Nanobody design against a Flavobacteriales HMA domain protein

The target is an HMA domain-containing protein from a Flavobacteriales bacterium, possibly one domain of a longer chain. Its site consists of two helical stretches and nearby loops, and the binder is a nanobody of 116 residues.

Target sequence: MFSRLFHKGVWIALVLCSTVPVAAQEGRHQVQAVVDGVRSPQHAHQAAVLIRQLPGVDMGRVDHNTRNLLLHLDPASPVTQAQLEQVIAPLGMSLRCYRRGPIDGTPFRHLDPRTCGQAPADR

Starting nanobody: EVQLVESGGGLVQAGGSLRLFCAASGFSISSYSMAWLRQAPGKRREWVALILSSGLIIYADSVKDRFTISRDNAKNTVSLQMNSLKPEDTAIYFCARVNPDGQYLWGQGTQVTVSS

A model of the two together, with the target as the first chain:
Amino acid sequence: MFSRLFHKGVWIALVLCSTVPVAAQEGRHQVQAVVDGVRSPQHAHQAAVLIRQLPGVDMGRVDHNTRNLLLHLDPASPVTQAQLEQVIAPLGMSLRCYRRGPIDGTPFRHLDPRTCGQAPADR
Amino acid sequence: EVQLVESGGGLVQAGGSLRLFCAASGFSISSYSMAWLRQAPGKRREWVALILSSGLIIYADSVKDRFTISRDNAKNTVSLQMNSLKPEDTAIYFCARVNPDGQYLWGQGTQVTVSS
């Protein structure tokens, strides 16, 4: 059995100067919070549209039923809780239980709006 | 063609002031959120100020009370007034249009250098 392989010998100096972008090696961050004052799915969508305009936000969601906010953002994003609150305050919304950290494959869990932000009285 | 052109950068002493301008063409700034960002040597680009299409203004904490973003819809320009400048404010400053999907359209940038 004779198999014919026809190849053109091309000298391609593939200089794989694979400059891996520094940003691609850094994991993304996740922001999670409870949103108070969400009145409808349309109201939640209005907040999400504004939040997605913030620097370094790749994904932003506000869920009317769970009242959870979820963002994915660049680790270098300067977005703070105070800035998120300024964005959504004209919609009558505010945040509790804000947390930001790297996305590390931990299964996502919603914050419980009933227990989140219950600060014990300072005793 | 959609373009953003920054101007007004330069060398200034610490404690001084500088005003940056961003001229937009090919679109109306009144229809978009507009931003100023900056990139210092060896650092990633960071945002400085955002003015939403609604008129709401948000500043990075590091520049709050020192910098003022404004827009002039009639001239189709965005400005950044920078007061009480510090050496840490040295950077290339970029004007950006924020698209509804969250992507940015950038200008070429203008250099600001603050000397002690």
């Amino acid at each position: 059995m004779f198999s014919r392989l026809f190849h053109k010998g091309v000298w391609i100096a593939l200089v794989l100067c694979s400059t891996v972008p520094v940003a691609a090696q850094e994991g993304r961050h996740q922001v999670q919070a409870v949103v108070d004052g969400v009145r409808s799915p349309q109201h939640a969508h209005q907040a999400a549209v504004l939040i997605r305009q913030l620097p370094g936000v790749d994904m932003g969601r506000v869920d009317h039923n769970t009242r959870n906010l979820l963002l994915h953002l660049d680790p270098a994003s300067p977005v703070t809780q105070a800035q998120l609150e300024q964005v959504i305050a004209p919609l009558g919304m505010s945040l509790r239980c804000y947390r930001r950290g790297p996305i590390d494959g931990t299964p996502f869990r919603h914050l419980d709006p009933r227990t989140c932000g219950q600060a014990p009285a300072d005793r | 063609e959609v373009q953003l052109v920054e101007s007004g950068g330069g060398l200034v002493q610490a404690g001084g002031s500088l005003r940056l301008f961003c001229a937009a063409s090919g679109f109306s700034i009144s229809s978009y959120s507009m931003a100023w960002l900056r990139q210092a040597p060896g650092k990633r680009r960071e945002w400085v100020a955002l003015i939403l299409s609604s008129g709401l203004i948000i500043y990075a904490d590091s520049v709050k009370d020192r910098f003022t973003i404004s827009r002039d819809n009639a001239k189709n320009t965005v400005s950044l007034q920078m007061n009480s400048l510090k050496p840490e404010d040295t950077a290339i400053y970029f004007c950006a249009r924020v698209n509804p999907d969250g992507q940015y359209l950038w200008g070429q940038g203008t250099q600001v250098t603050v000397s002690s």

Residues are numbered sequentially along each chain, without an antibody numbering scheme. On the target, one helical stretch presents Val49, Leu50, Arg52 and Gln53, and the other Gln83, Gln86, Val87 and Pro90. The loops add Leu54, Pro55 and Pro78. All structures and outcomes here are computed predictions, plausible but untested by experiment.

Each mutant is made from the best design so far, called the parent, and is compared with it. All changes are in the nanobody.

Ser33 to Pro changes a CDR1 residue that hydrogen bonds to target Gln53. Relative to the parent, predicted binding deteriorates, and the change is dropped. The mutant has no reliable pose, so its contacts cannot be read. Proline lacks a hydroxyl and restricts the backbone, and either could undermine the link to Gln53.

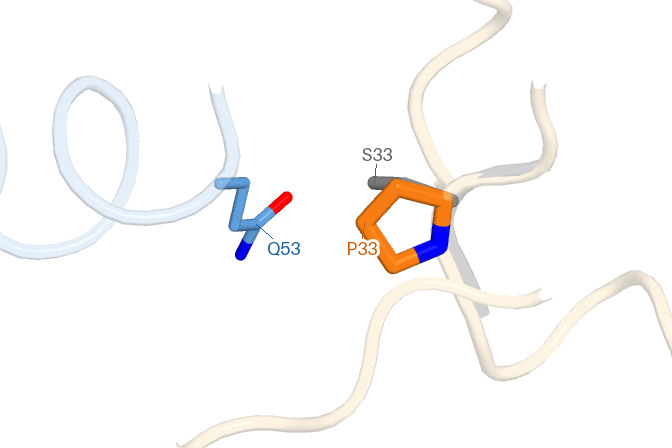
Ser33 to Pro, overlaid on the parent's pose near target Gln53, with the old side chain gray, the new one orange and target residues blue. These views use one predicted model apiece and draw its polar contacts as dashes; the text counts only contacts that most of the models share.

Consider Leu56 to Glu together with Asn99 to Ser. Leu56, in CDR2, rests on target Val87 and Pro90, while Asn99, in CDR3, only grazes target Gln53. Predicted affinity is lowered, and the parent stays. Again no dependable pose emerges. A carboxylate is a poor partner for valine and proline, which makes the glutamate a suspect, but the two changes are not separated.

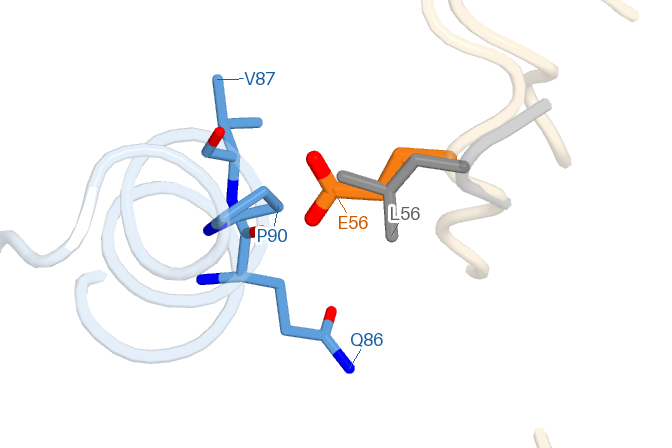
Leu56 to Glu, overlaid on the parent's pose beside target Gln86, Val87 and Pro90.

Asn99 to Arg and Tyr104 to Ser are both in CDR3. Asn99 brushes target Gln53, and Tyr104 lies lightly against target Gln53, Leu54 and Pro55. With these changes in place, the target is predicted to be engaged worse than by the parent, and neither is kept. The mutant's placement is uncertain. The cost could come from adding a long charged side chain, removing an aromatic ring, or both.

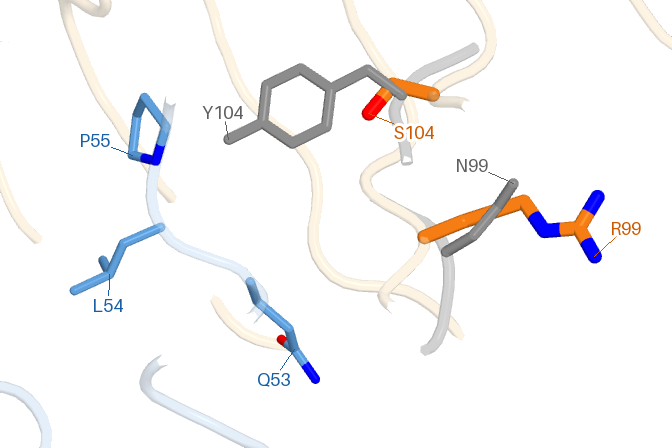
Asn99 to Arg and Tyr104 to Ser, overlaid on the parent's pose with target Gln53, Leu54 and Pro55.

Val98 to Ile adds one carbon to a CDR3 side chain that sits against target Gln53. This should make binding weaker, according to the prediction, so valine stays. No trustworthy pose shows why, although a cost from so small an addition suggests little spare room.

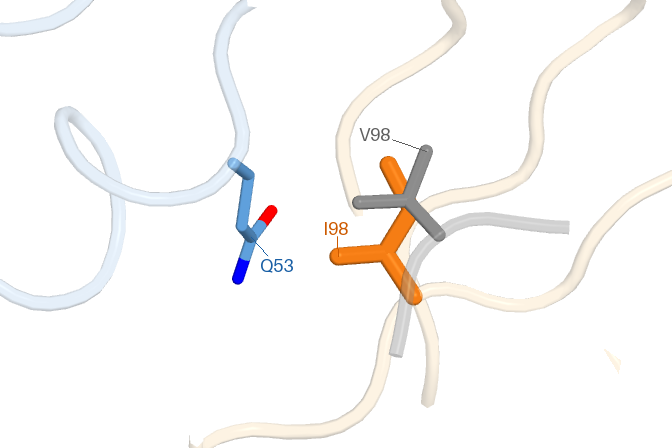
Val98 to Ile beside target Gln53.

Val98 to Trp puts a much bulkier group at the same contact with target Gln53. Introduced into the parent, it gives a compromised predicted affinity and is set aside. This pose is also unresolved. The indole ring may hold CDR3 away from the helix, in keeping with the isoleucine result.

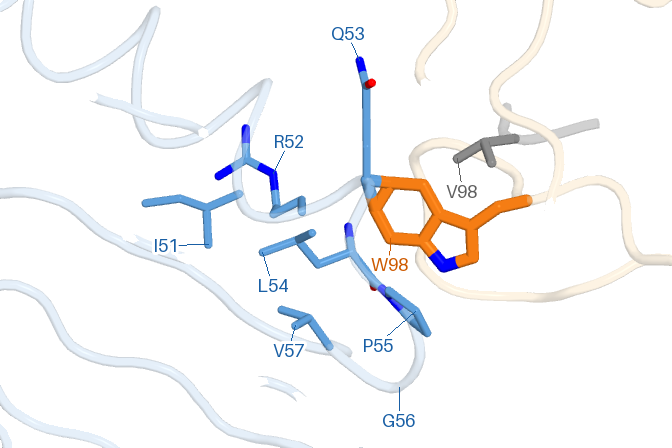
Val98 to Trp with the target segment from Ile51 to Val57, including Gln53.

Leu56 to Val shortens the CDR2 side chain that lies on target Val87 and Pro90. Relative to the parent, predicted binding improves, and this mutant becomes the parent. Val56 packs against target Gln86, and binder Leu52 gains a contact with target Val87. The smaller side chain probably lets CDR2 settle against the helix while keeping its surface nonpolar.

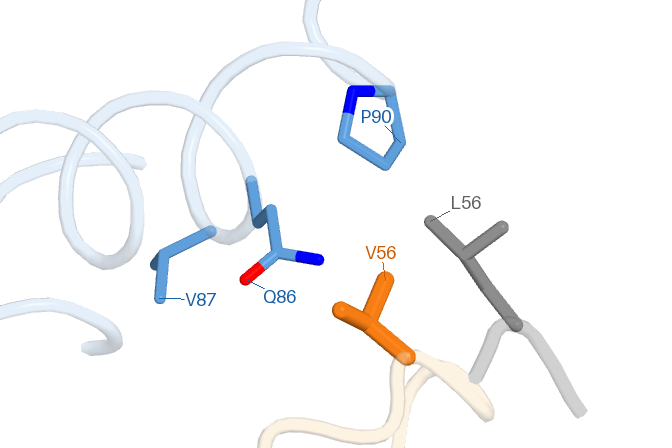
Leu56 to Val with target Gln86, Val87 and Pro90.

Consider Ile58 to Leu, at a CDR2 position that now touches target Gln83, Gln86 and Val87. Predicted affinity is raised substantially, and the change is carried forward. The pose shifts: Leu58 keeps the two glutamines, and binder Val56 picks up Val87. Leucine is the same size as isoleucine but branches one carbon farther from the backbone. That shape likely fits better along the glutamine side chains, whose methylene groups offer nonpolar packing surface.

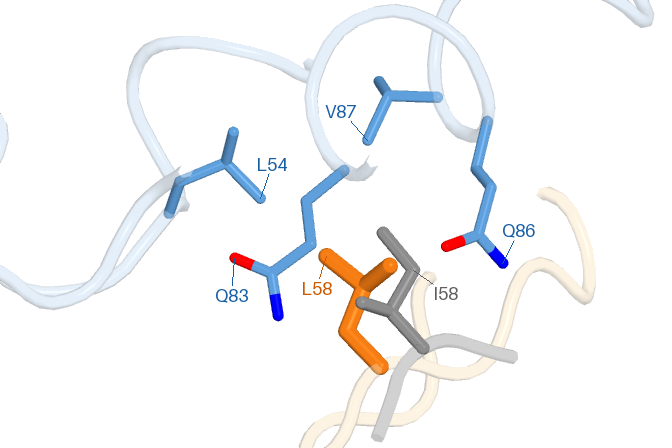
Ile58 to Leu with target Leu54, Gln83, Gln86 and Val87.

Gly102 to Ile and Tyr104 to Trp enlarge two CDR3 residues. In the parent, Gly102 skims target Arg52 and Gln53, and Tyr104 now hydrogen bonds to the backbone of Gln53. With both in place, the target is predicted to be engaged far worse, and the pair is discarded. Neither new residue holds a steady contact, and the nanobody moves. Binder Pro100 meets target Gln53 and binder Asp101 forms a salt bridge with target Arg52, while the bridge from binder Arg44 to target Asp74 disappears. The lost tyrosine hydrogen bond is a plausible cause, though replacing a flexible glycine may also distort the loop.

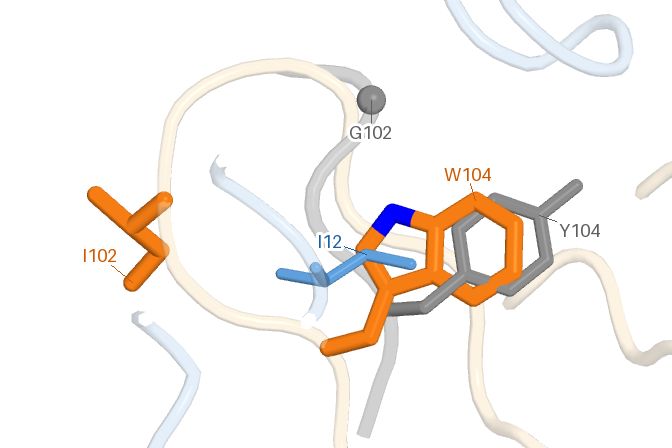
Gly102 to Ile and Tyr104 to Trp, with the parent overlaid on the new pose and target Ile12 drawn.

Asp101 to Pro alters a CDR3 residue with no stable target contact. The change is expected to make binding weaker and is not retained. In a shifted pose, Pro101 just reaches target Val57 and Asp58, and binder Pro100 leans on target Gln53. Two consecutive prolines may stiffen the loop in a less suitable shape.

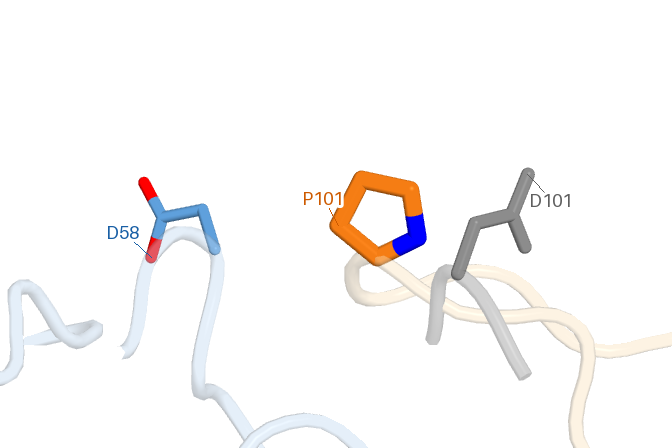
Asp101 to Pro near target Asp58, with the parent overlaid on the new pose.

Leu58 to Val trims the side chain that spans target Gln83 and Gln86. Introduced into the parent, it gives a severely compromised predicted affinity, so leucine remains. The pose moves, and Val58 reaches only Gln83. Valine is shorter than leucine and, like isoleucine, branches next to the backbone, so this position appears to need both leucine's reach and its shape.

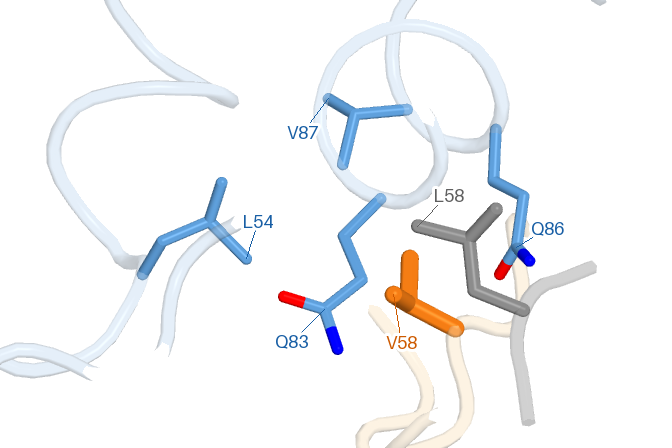
Leu58 to Val with target Leu54, Gln83, Gln86 and Val87.

Leu50 to Ile comes paired with Gln103 to Tyr. Binder Leu50, in CDR2, packs against target Leu54, whereas Gln103, in CDR3, has no lasting contact. Relative to the parent, predicted binding deteriorates, and both are dropped. Ile50 loses Leu54 and only grazes target Gln53, while Tyr103 finds no steady partner. The missing nonpolar contact is the likelier explanation, but an effect of the tyrosine cannot be excluded.

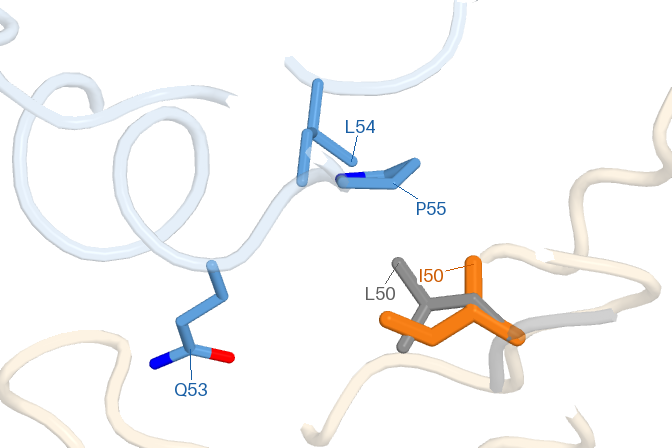
Binder Leu50 to Ile with target Gln53, Leu54 and Pro55.

Consider Tyr104 to Phe, which removes only the hydroxyl from the residue that hydrogen bonds to the backbone of target Gln53. Predicted affinity is lowered sharply, and tyrosine is retained. Phe104 makes no persistent contact with the target. Since the ring is unchanged, the hydroxyl probably anchors this side chain. That also fits the earlier mutants carrying serine, which is too short, and tryptophan, which has no hydroxyl.

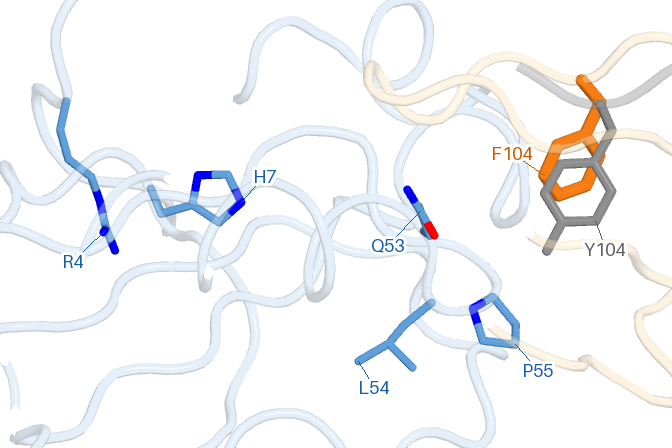
Tyr104 to Phe with target Arg4, His7, Gln53, Leu54 and Pro55.

Leu50 to Asn puts a polar amide where the binder meets target Leu54. With it in place, the target is predicted to be engaged much worse than by the parent, and the change is rejected. Asn50 lies against target Pro55 instead, and the pose shifts. Binder Ser33 loses its hydrogen bond to target Gln53, and binder Leu58 leaves target Gln86. Both replacements at position 50 give up Leu54, which suggests that this leucine pairing helps seat the nanobody.

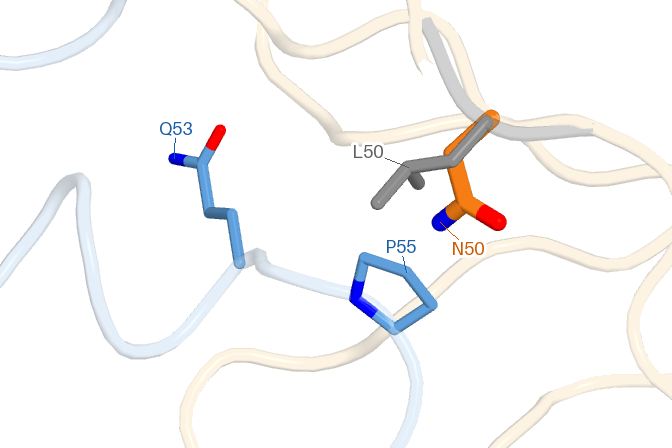
Binder Leu50 to Asn near target Gln53 and Pro55, with the parent overlaid on the new pose.

Asn99 to Ser and Asp101 to Phe change two CDR3 residues, the first just touching target Gln53 and the second without a steady contact. Adding the pair should make predicted binding tighter, and this mutant becomes the parent. Ser99 still only brushes Gln53 and Phe101 has no consistent partner, so the contacts do not explain the gain. Loop shape or the removal of a negative charge may matter, and neither change can be credited alone.

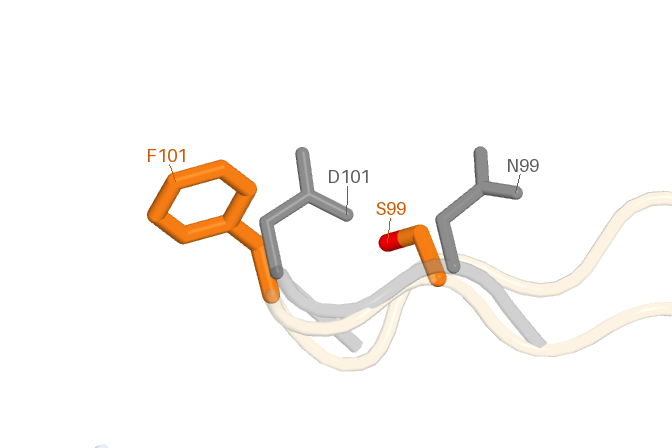
Asn99 to Ser and Asp101 to Phe, with no target residue close enough to be drawn.

Leu52 to Phe enlarges the CDR2 residue that rests on target Val87. Introduced into the parent, it gives a greatly compromised predicted affinity and is not kept. Phe52 touches target Leu50, Gln53, Leu54 and Val87, but binder Ser54 loses its contact with target Leu50. Despite its wider reach, the ring may wedge between the helices and lift the neighboring part of CDR2.

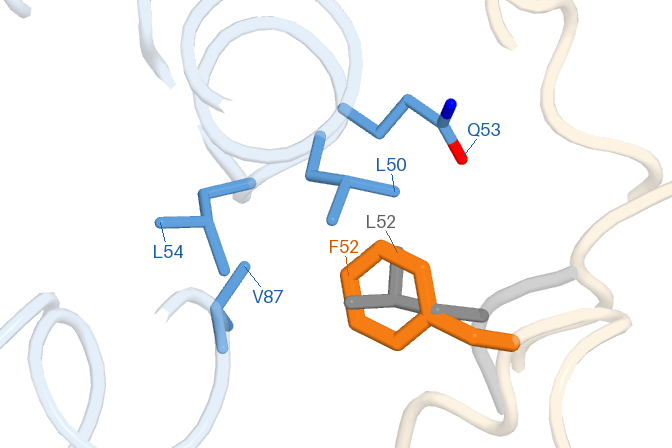
Leu52 to Phe with target Leu50, Gln53, Leu54 and Val87.

Val98 to Leu lengthens the side chain lying against target Gln53. Relative to the parent, predicted binding deteriorates, and valine stays. Leu98 keeps Gln53, but the pose shifts. Binder Phe101 gains a backbone-to-backbone hydrogen bond with target Arg52 and packs against target Arg52 and Asp58. Meanwhile, binder Leu50 loses target Leu54, and binder Ser54 loses target Leu50. The extra bulk seems to tip the nanobody toward CDR3 contacts that do not repay the lost CDR2 packing.

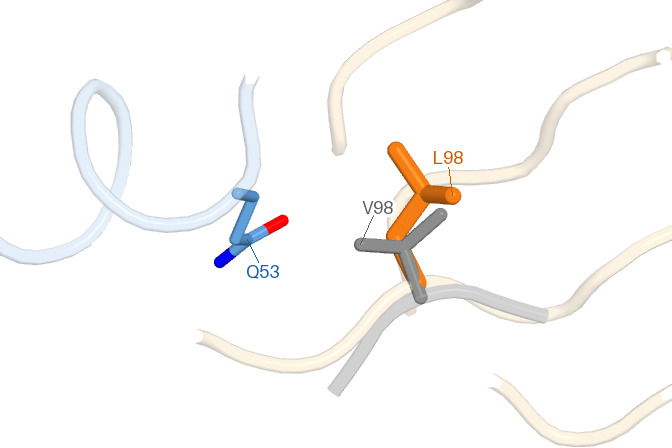
Val98 to Leu beside target Gln53.

The best design overall carries Leu56 to Val, Ile58 to Leu, Asn99 to Ser and Asp101 to Phe. It is predicted to bind far better than the starting nanobody, and its interface is modelled with confidence.

Final nanobody: EVQLVESGGGLVQAGGSLRLFCAASGFSISSYSMAWLRQAPGKRREWVALILSSGVILYADSVKDRFTISRDNAKNTVSLQMNSLKPEDTAIYFCARVSPFGQYLWGQGTQVTVSS

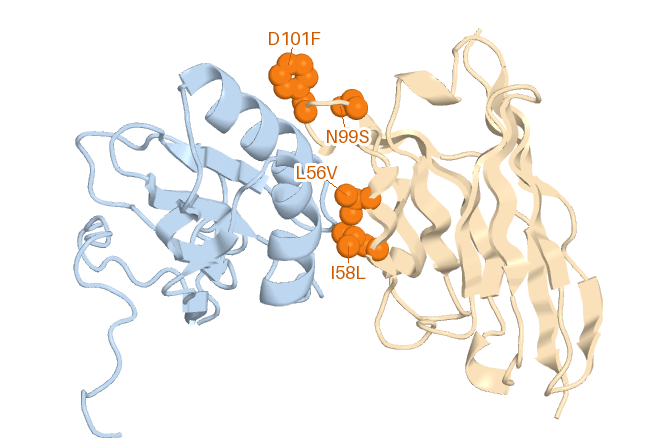
The whole final complex, with the target pale blue, the nanobody pale orange and the side chains that differ from the start as orange spheres.

Against this target, the predictions favor a closely fitted aliphatic CDR2 surface. Binder Leu50 meets target Leu54, Leu52 meets target Val87, and Val56 covers target Gln86, Val87 and Pro90. Position 58 does best with leucine, lying along target Gln83 and Gln86. Around these, binder Ser54 touches target Leu50, the backbone of binder Tyr59 hydrogen bonds to target Gln83, and framework Trp47 rests on target Pro55 and Pro78, although none of these three binder residues is varied here.

At target Gln53, the predictions favor two hydroxyl-bearing binder residues, Ser33 and Tyr104, with Tyr104 bonding to the backbone and a compact Val98 alongside. Ser99 and Phe101 are favored as a pair, for reasons that remain unclear. They disfavor larger side chains at binder positions 52 and 98, branching next to the backbone at 58, a polar amide at 50, proline at 33 or 101, and loss of the Tyr104 hydroxyl. New contacts or a new salt bridge do not improve predicted binding in the mutants that give up the existing packing or hydrogen bonds to make them.